Mutating a nanobody against a PqqD family protein

Our target is a PqqD family protein from Nitrososphaera viennensis: MTSSDDTAVFVMNPKVVCRRENDQSFTVYNPSTDMITKISPLSKLVLDMLDGSNSVGDVHFAVSEMYGEFSAEGGRQVFLDFLQKLVDRGIIIEQREGGEKKQEEKKKEGKEEVVASQ

Our starting nanobody, numbered sequentially along its chain, is: QVQLQESGGGLVQAGGSLRLSCAASGTISNVLLMGWYRQAPGKERELVAGIFVNYFKNYADSVKGRFTISRDNAKNTVYLQMNSLKPEDTAVYYCAVLKGPRRRFSGAYRYWGQGTQVTVSS

Predicted structure:
Amino acid sequence: MTSSDDTAVFVMNPKVVCRRENDQSFTVYNPSTDMITKISPLSKLVLDMLDGSNSVGDVHFAVSEMYGEFSAEGGRQVFLDFLQKLVDRGIIIEQREGGEKKQEEKKKEGKEEVVASQ
Amino acid sequence: QVQLQESGGGLVQAGGSLRLSCAASGTISNVLLMGWYRQAPGKERELVAGIFVNYFKNYADSVKGRFTISRDNAKNTVYLQMNSLKPEDTAVYYCAVLKGPRRRFSGAYRYWGQGTQVTVSS
């Protein structure tokens, strides 16, 4: 994810299931990959803001108010790298204009996906 | 577009308590963060406490365990309960709201209240 992506809009993958384990820990299950990912309260906050209404820049601005690691020099790239990890794990997907989900098209175009058993 | 009305400030002796309130009105959809900042004379404004859209809370280290932020969505009001007050808590306290855009091409906006004075005497 590059610095020019401030206007991009992401949403949580609707197939993903998020469960609260305790006040400081959440688990996200992606049934498409059969992956379980433990996420922090900060990750959960970001996911809740990624609802189709807020751009990457808007979410970065909001979390930077409360978390200095995102507001310091280089903090925007730290935030973008964090989002990229969520994209790579299929937890968030880019929303195209008109509401279509880019994640489905990426999966169809991916040459590196392992062919699922028949 | 968002109006913020603060109340609850005043003079209190050290060890005392105050409860600040901030009522938000106007166009209040898509609120991402509501919170309290403070600015003491000769110091920069600092975050005291914030409550996010998903009710996650964060506090400045200097107030953890003494201050509690809460929100009443039905009233669009955020509260700051301040216990065990110290002279160093003396400041003007500002309510703030960070509102996300209504449309993709809009940016997020921050709105401020007028501030309320809190004075903690020894």

Every structure and binding effect here is predicted by computation, and none is measured.

We begin with N58Y+F105P, and the predicted result is a loss relative to the running best, our starting design. The binder's N58, in CDR2, lies against target M66 and hydrogen-bonds to its backbone, while F105, in CDR3, has no lasting contact. A tyrosine ring may fit poorly where that small amide sits, but the mutant has no reliable pose to inspect.

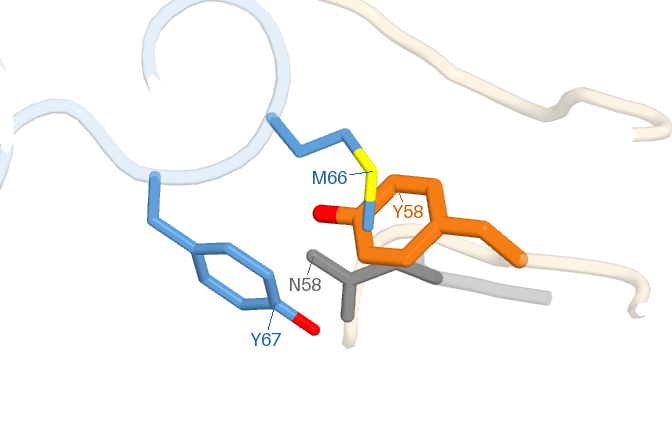
N58Y beside target M66 and Y67, with the old side chain gray, the new one orange and target residues blue. The close-ups each come from a single predicted structure, whose polar contacts are dashed; the text counts only contacts that most of the models share.

The N54G+F56Y+S106G mutant is predicted to perform worse than the running best. In CDR2, the binder's N54 hydrogen-bonds to target D48, and F56 rests on target P41, K44 and L45, all helical residues. S106 has no regular partner. Glycine removes the bonding amide and tyrosine adds a hydroxyl to a nonpolar contact. Either could matter, but the mutant's placement is uncertain.

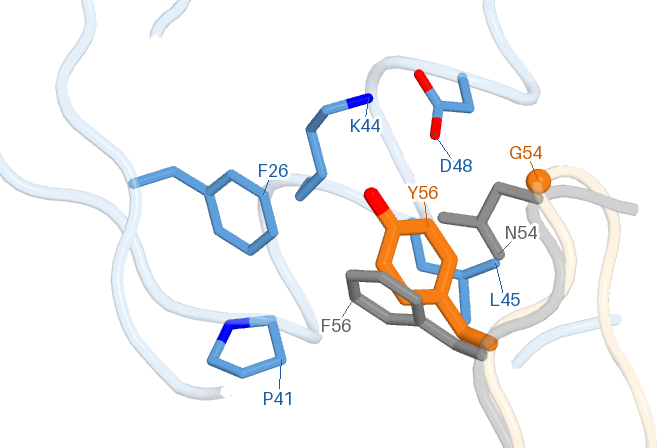
F56Y and N54G, laid onto the earlier pose, near target F26, P41, K44, L45 and D48.

Following L33G+F52Y+G107L, the binder is expected to hold the target more weakly. Its L33, in CDR1, covers target E65 and M66, and F52, in CDR2, nestles among target L45, M49, M66 and Y67. G107 only grazes target D58. No dependable pose emerges, perhaps because we strip away a hydrophobic side chain and bring a hydroxyl into a greasy patch.

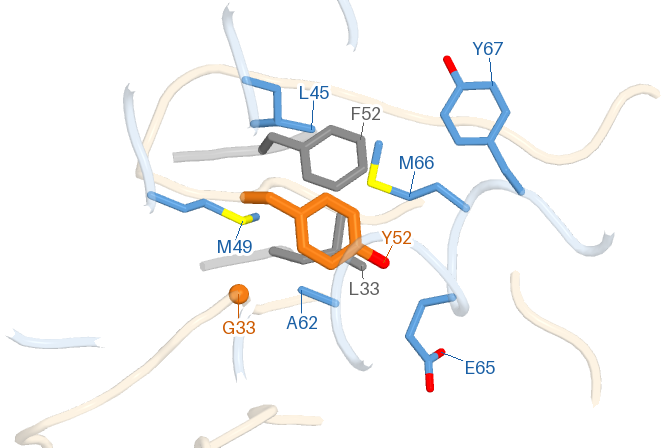
F52Y and L33G with target L45, M49, A62, E65, M66 and Y67.

We check F52L+N58Y+L98Q in silico, and it looks like a downgrade. Besides changing the binder's position 58 again, we shrink F52 and put a polar amide in place of L98, the CDR3 residue against target F61 and A62. Less hydrophobic packing is a plausible cause, though the model cannot place this mutant with confidence.

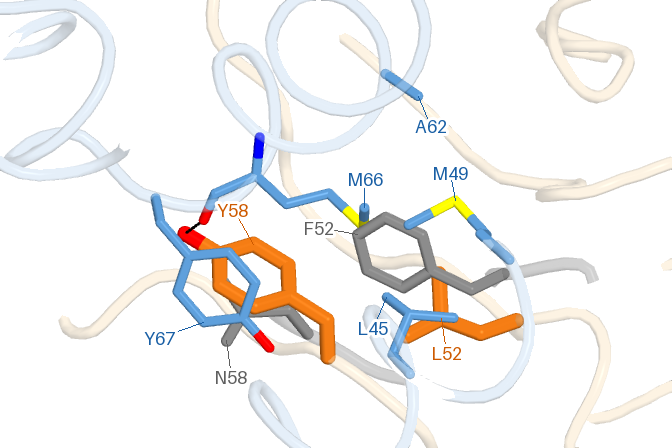
F52L and N58Y with target L45, M49, A62, M66 and Y67.

Next we examine N54Q+R104M+G107S, and the computed result is a loss against the running best. The binder's R104 and G107 contribute little contact, so suspicion falls on its N54. Glutamine keeps the amide but adds a carbon, which might spoil the hydrogen bond to target D48. Without a trustworthy pose, that remains a guess.

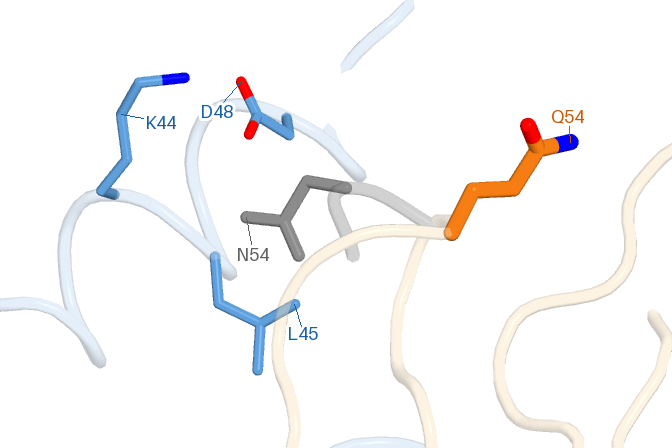
N54Q, laid onto the earlier pose, beside target K44, L45 and D48.

The R103G+F105P+Y109K mutant is predicted to perform far better than the running best, and takes its place. None of these CDR3 positions had a stable contact. Now the binder's G103 makes a backbone-to-backbone hydrogen bond with target S53, and G107 bonds through its backbone to target D58. P105 brushes target S55 and D58, and K109 brushes target F61. Glycine allows unusual backbone angles and proline restricts them, so the loop may settle into a better shape. We cannot divide the credit, but all three mutations carry forward.

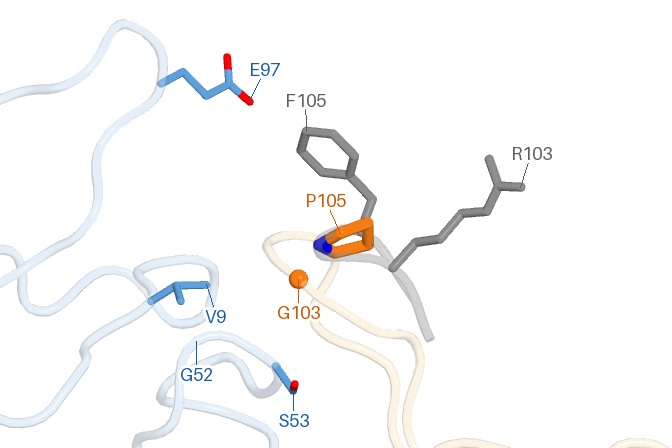
F105P and R103G near target V9, G52, S53 and E97.

With F52W+Y55D+N58Y, predicted binding is weaker. The binder's W52 picks up target M49 and A62 but leaves V63 and Y67. Its Y58 still touches target M66, without the backbone hydrogen bond that asparagine made, and position 55 has no consistent contact before or after. The lost bond may contribute, as may the loss of binder L32's contacts with target D58 and A62.

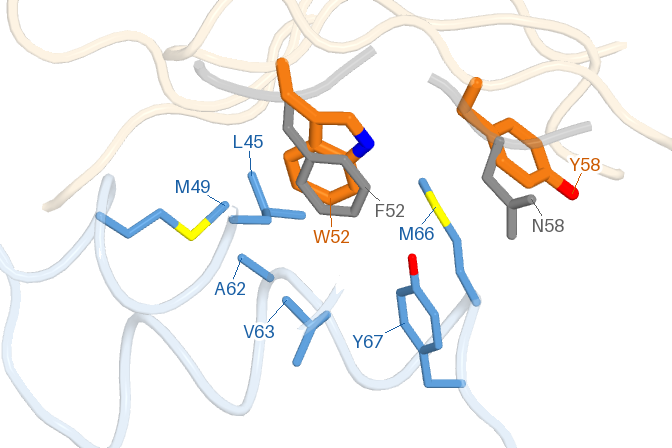
F52W and N58Y among target L45, M49, A62, V63, M66 and Y67.

We run F56W+G103D+R104Y, and the prediction is a large downgrade, with no reliable pose. In the running best, the binder's F56 fits against target F26, P41, K44 and L45, where tryptophan may be too large. Aspartate could disturb the backbone bond from G103 to target S53, and tyrosine replaces an R104 that now hydrogen-bonds to the backbone of target T7 and Q95.

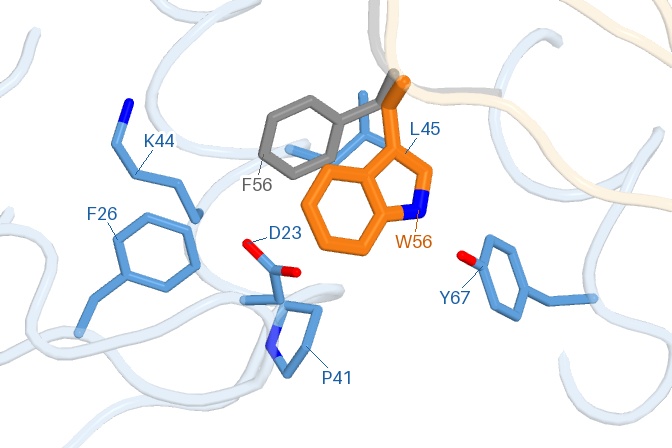
F56W with target D23, F26, P41, K44, L45 and Y67.

Now we test N54G+F56Y+S106G on the current background, and the predicted result is a large loss. The mutations to the binder's N54 and F56 raise the same concerns as before, and its S106 now has something to lose too: hydrogen bonds to target S55 and D58. Again the pose is unresolved. Notice that a residue's role can change when its neighbors do.

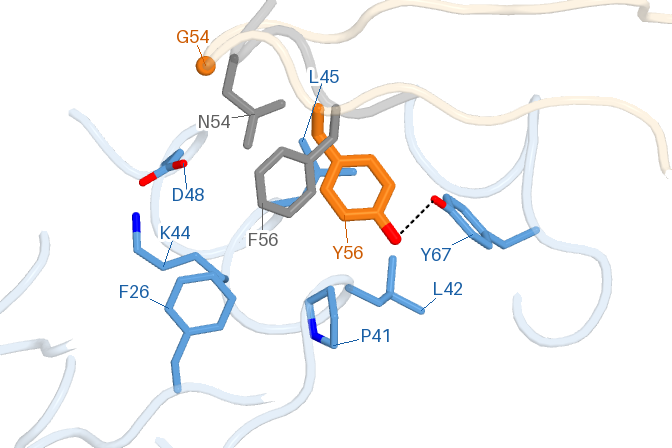
F56Y and N54G near target F26, P41, K44, L45 and D48.

The F52W+L98I mutant performs better in the prediction and becomes the running best. The binder's W52 keeps target L45, V63 and M66 and adds M49 and A62, while giving up Y67. I98 keeps target F61 and A62 and adds E65. Broader nonpolar packing seems to outweigh the losses, which include binder N58's bond to the target M66 backbone. Since W52 also appeared in a losing mutant, its companions evidently matter. Both mutations stay.

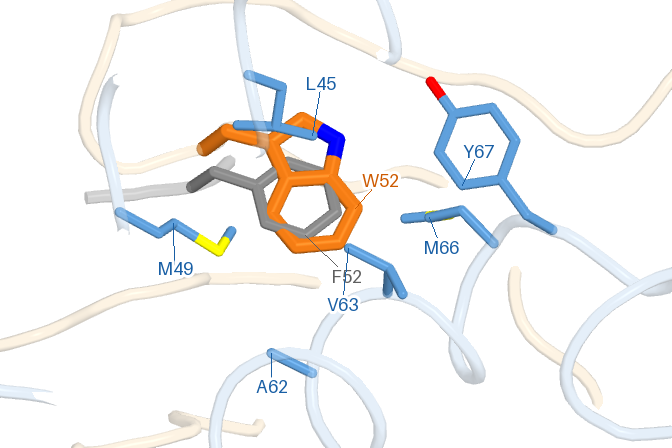
F52W amid target L45, M49, A62, V63, M66 and Y67.

After N58F+A108L, the binder is expected to bind far more weakly. Its F58 still lies on target M66, and L108 keeps alanine's packing on target D58 and F61 and the backbone bond to D58. Elsewhere, though, binder L32 and I98 both lose target A62, and L33 loses E65. The extra bulk may lift the binder off this helix, despite added backbone bonds from CDR3 to target D58.

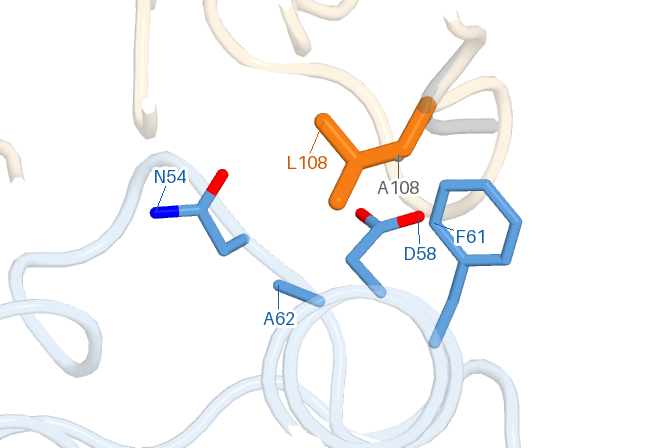
A108L beside target N54, D58, F61 and A62.

In silico, L32F+I98L+R110A looks like a large downgrade. The binder's L32, in CDR1, sits against target M49, N54 and A62, where a ring may not fit. Position 98 returns to leucine, and alanine removes R110's packing on target F61 and its salt bridge with target E65. With no credible pose, we cannot separate these effects.

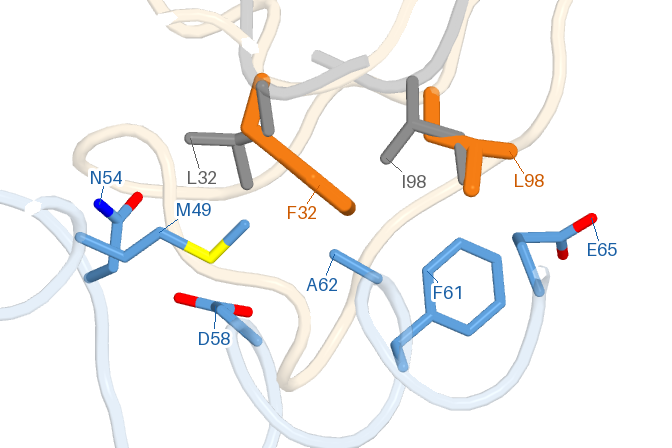
L32F and I98L, laid onto the earlier pose, near target M49, N54, F61, A62 and E65.

For R104K+R110L, the computed result is parity, so the running best stays. The binder's R104 has no persistent contact in this background, and lysine just skims target E97. L110 gives up the salt bridge to target E65 but still leans on F61. So that bridge appears dispensable here, perhaps because the packing survives and new hydrogen bonds form, from binder N58 to target Y67 and from binder G107 to target D58.

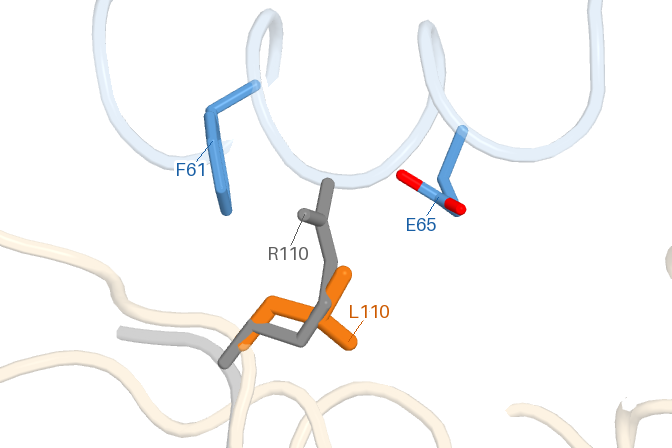
R110L beside target F61 and E65.

The L32I+F56T mutant is predicted to perform far worse than the running best. The binder's I32 touches the same target residues as leucine did. T56, however, loses the ring's contacts with target F26, P41 and K44, and only grazes L45. That uncovered patch is the likelier cause, though neither mutation is tested alone.

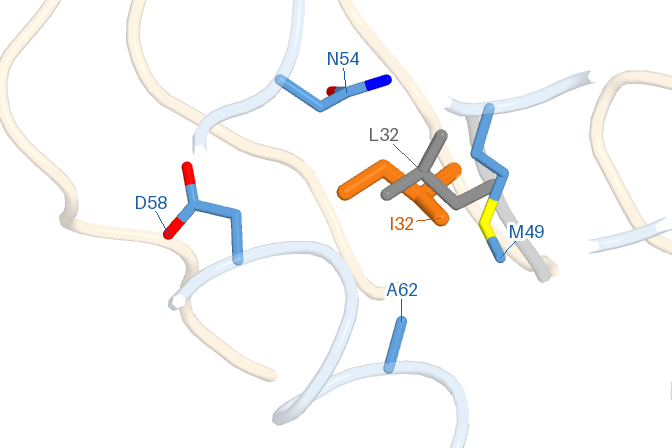
L32I with target M49, N54, D58 and A62.

Following W52Y+R104L+A108V, modelled binding is much weaker, and the pose is uncertain. Tyrosine offers less surface than the binder's W52, plus a hydroxyl, to the hydrophobic patch around target L45, M49 and M66. Valine adds a branch at A108, close against target D58 and F61. R104 has no regular contact to lose, so the other two are more suspect.

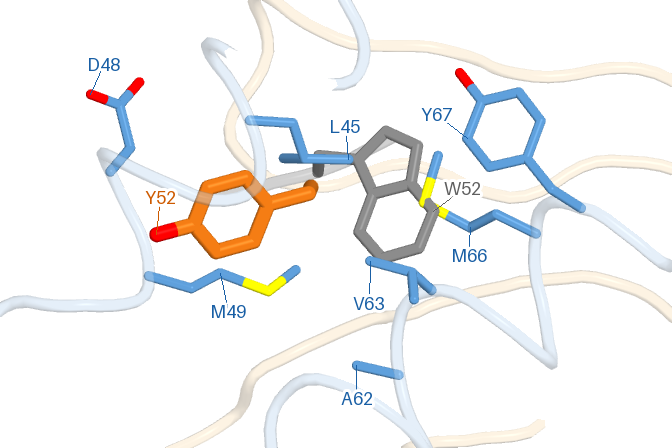
W52Y with target L45, D48, M49, A62, V63, M66 and Y67.

We check L32I+W52Y+A108V, and it too computes as a large downgrade without a dependable pose. This time the binder keeps R104, and its L32, against target M49, N54 and A62, changes instead. The shared pair, W52Y+A108V, is the simplest explanation for both results, although L32I has also accompanied a loss before.

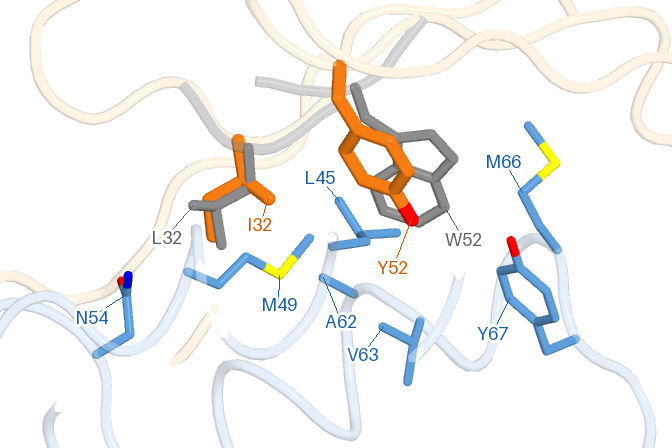
W52Y and L32I, laid onto the earlier pose, near target L45, M49, N54, A62 and M66.

We turn to L32G+R104N+R110S, and the predicted result is a large loss. Glycine erases the binder's L32 side chain, and serine is probably too short to cover target F61 as arginine or leucine does at 110. R104 again has little to lose. Missing packing is a reasonable inference, but there is no firm pose to confirm it.

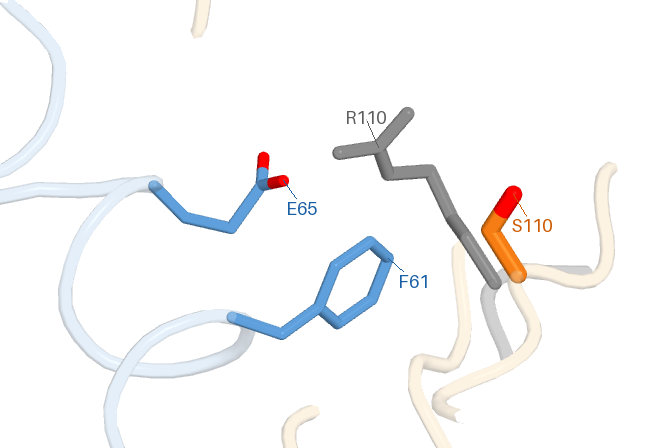
R110S, laid onto the earlier pose, beside target F61 and E65.

The R102N+G107S mutant is predicted to perform better than the running best, and we keep both mutations. The binder's position 102 has no sustained contact with either side chain, and S107 grazes target D58 just as glycine did, so the contacts do not explain the gain. G107S was also part of an earlier loss, alongside N54Q and R104M on the starting background.

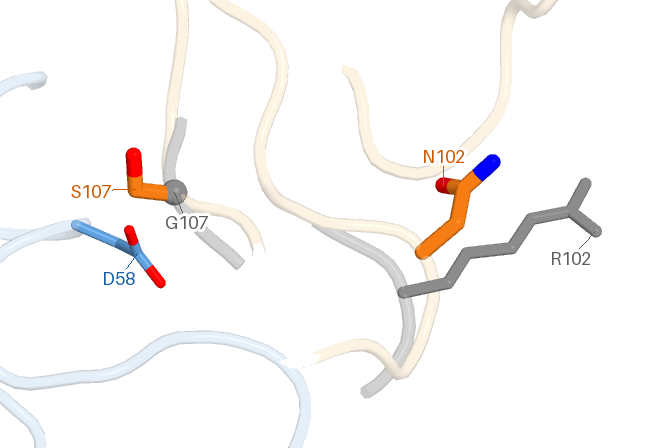
G107S and R102N with target D58.

That gives us the best design overall, with a confidently modelled interface and far better predicted binding than the start. It carries F52W+L98I+R102N+R103G+F105P+G107S+Y109K, and its sequence is: QVQLQESGGGLVQAGGSLRLSCAASGTISNVLLMGWYRQAPGKERELVAGIWVNYFKNYADSVKGRFTISRDNAKNTVYLQMNSLKPEDTAVYYCAVIKGPNGRPSSAKRYWGQGTQVTVSS

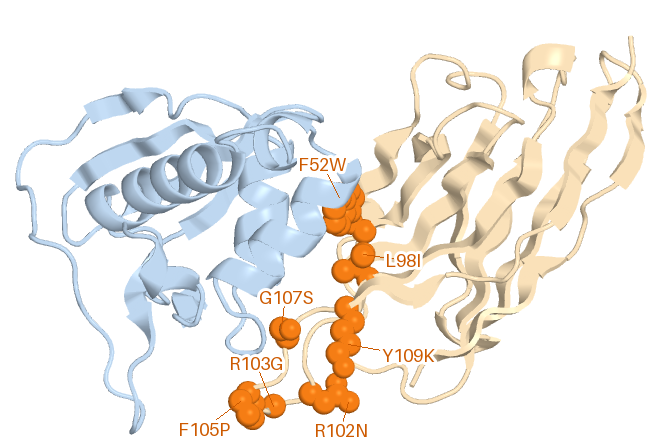
The whole final complex, with the target pale blue, the binder pale orange and the side chains that differ from the start as orange spheres.

So what does this target want? Remembering that our mutations always come in groups, the predictions favor close hydrophobic coverage of its helices. On the binder, that means tryptophan at 52 over target L45, M49, A62, V63, M66 and Y67, and phenylalanine at 56 against target F26, P41 and K44. Aliphatic side chains fill in: L32 against target M49 and A62, L33 and framework L47 against target M66, and I98 against target F61 and A62.

Around that core, the predictions favor compact polar partners, with binder N54 bonding to target D48 and binder N58 to target Y67. The binder's N30 and framework Y37, never varied, bond to target N54 and E65. Position 108 is best left as alanine, its backbone bonded to target D58, and 110 seems to need enough side chain to cover target F61 more than it needs a charge. The largest predicted gain comes with G103, P105 and K109 together, suggesting that the shape of CDR3 matters too.

As for what to avoid on the binder, predicted losses accompany tyrosine or leucine at 52, rings at 58, larger residues at 108, alanine or serine at 110, and every replacement tried at 32, 33, 54 and 56.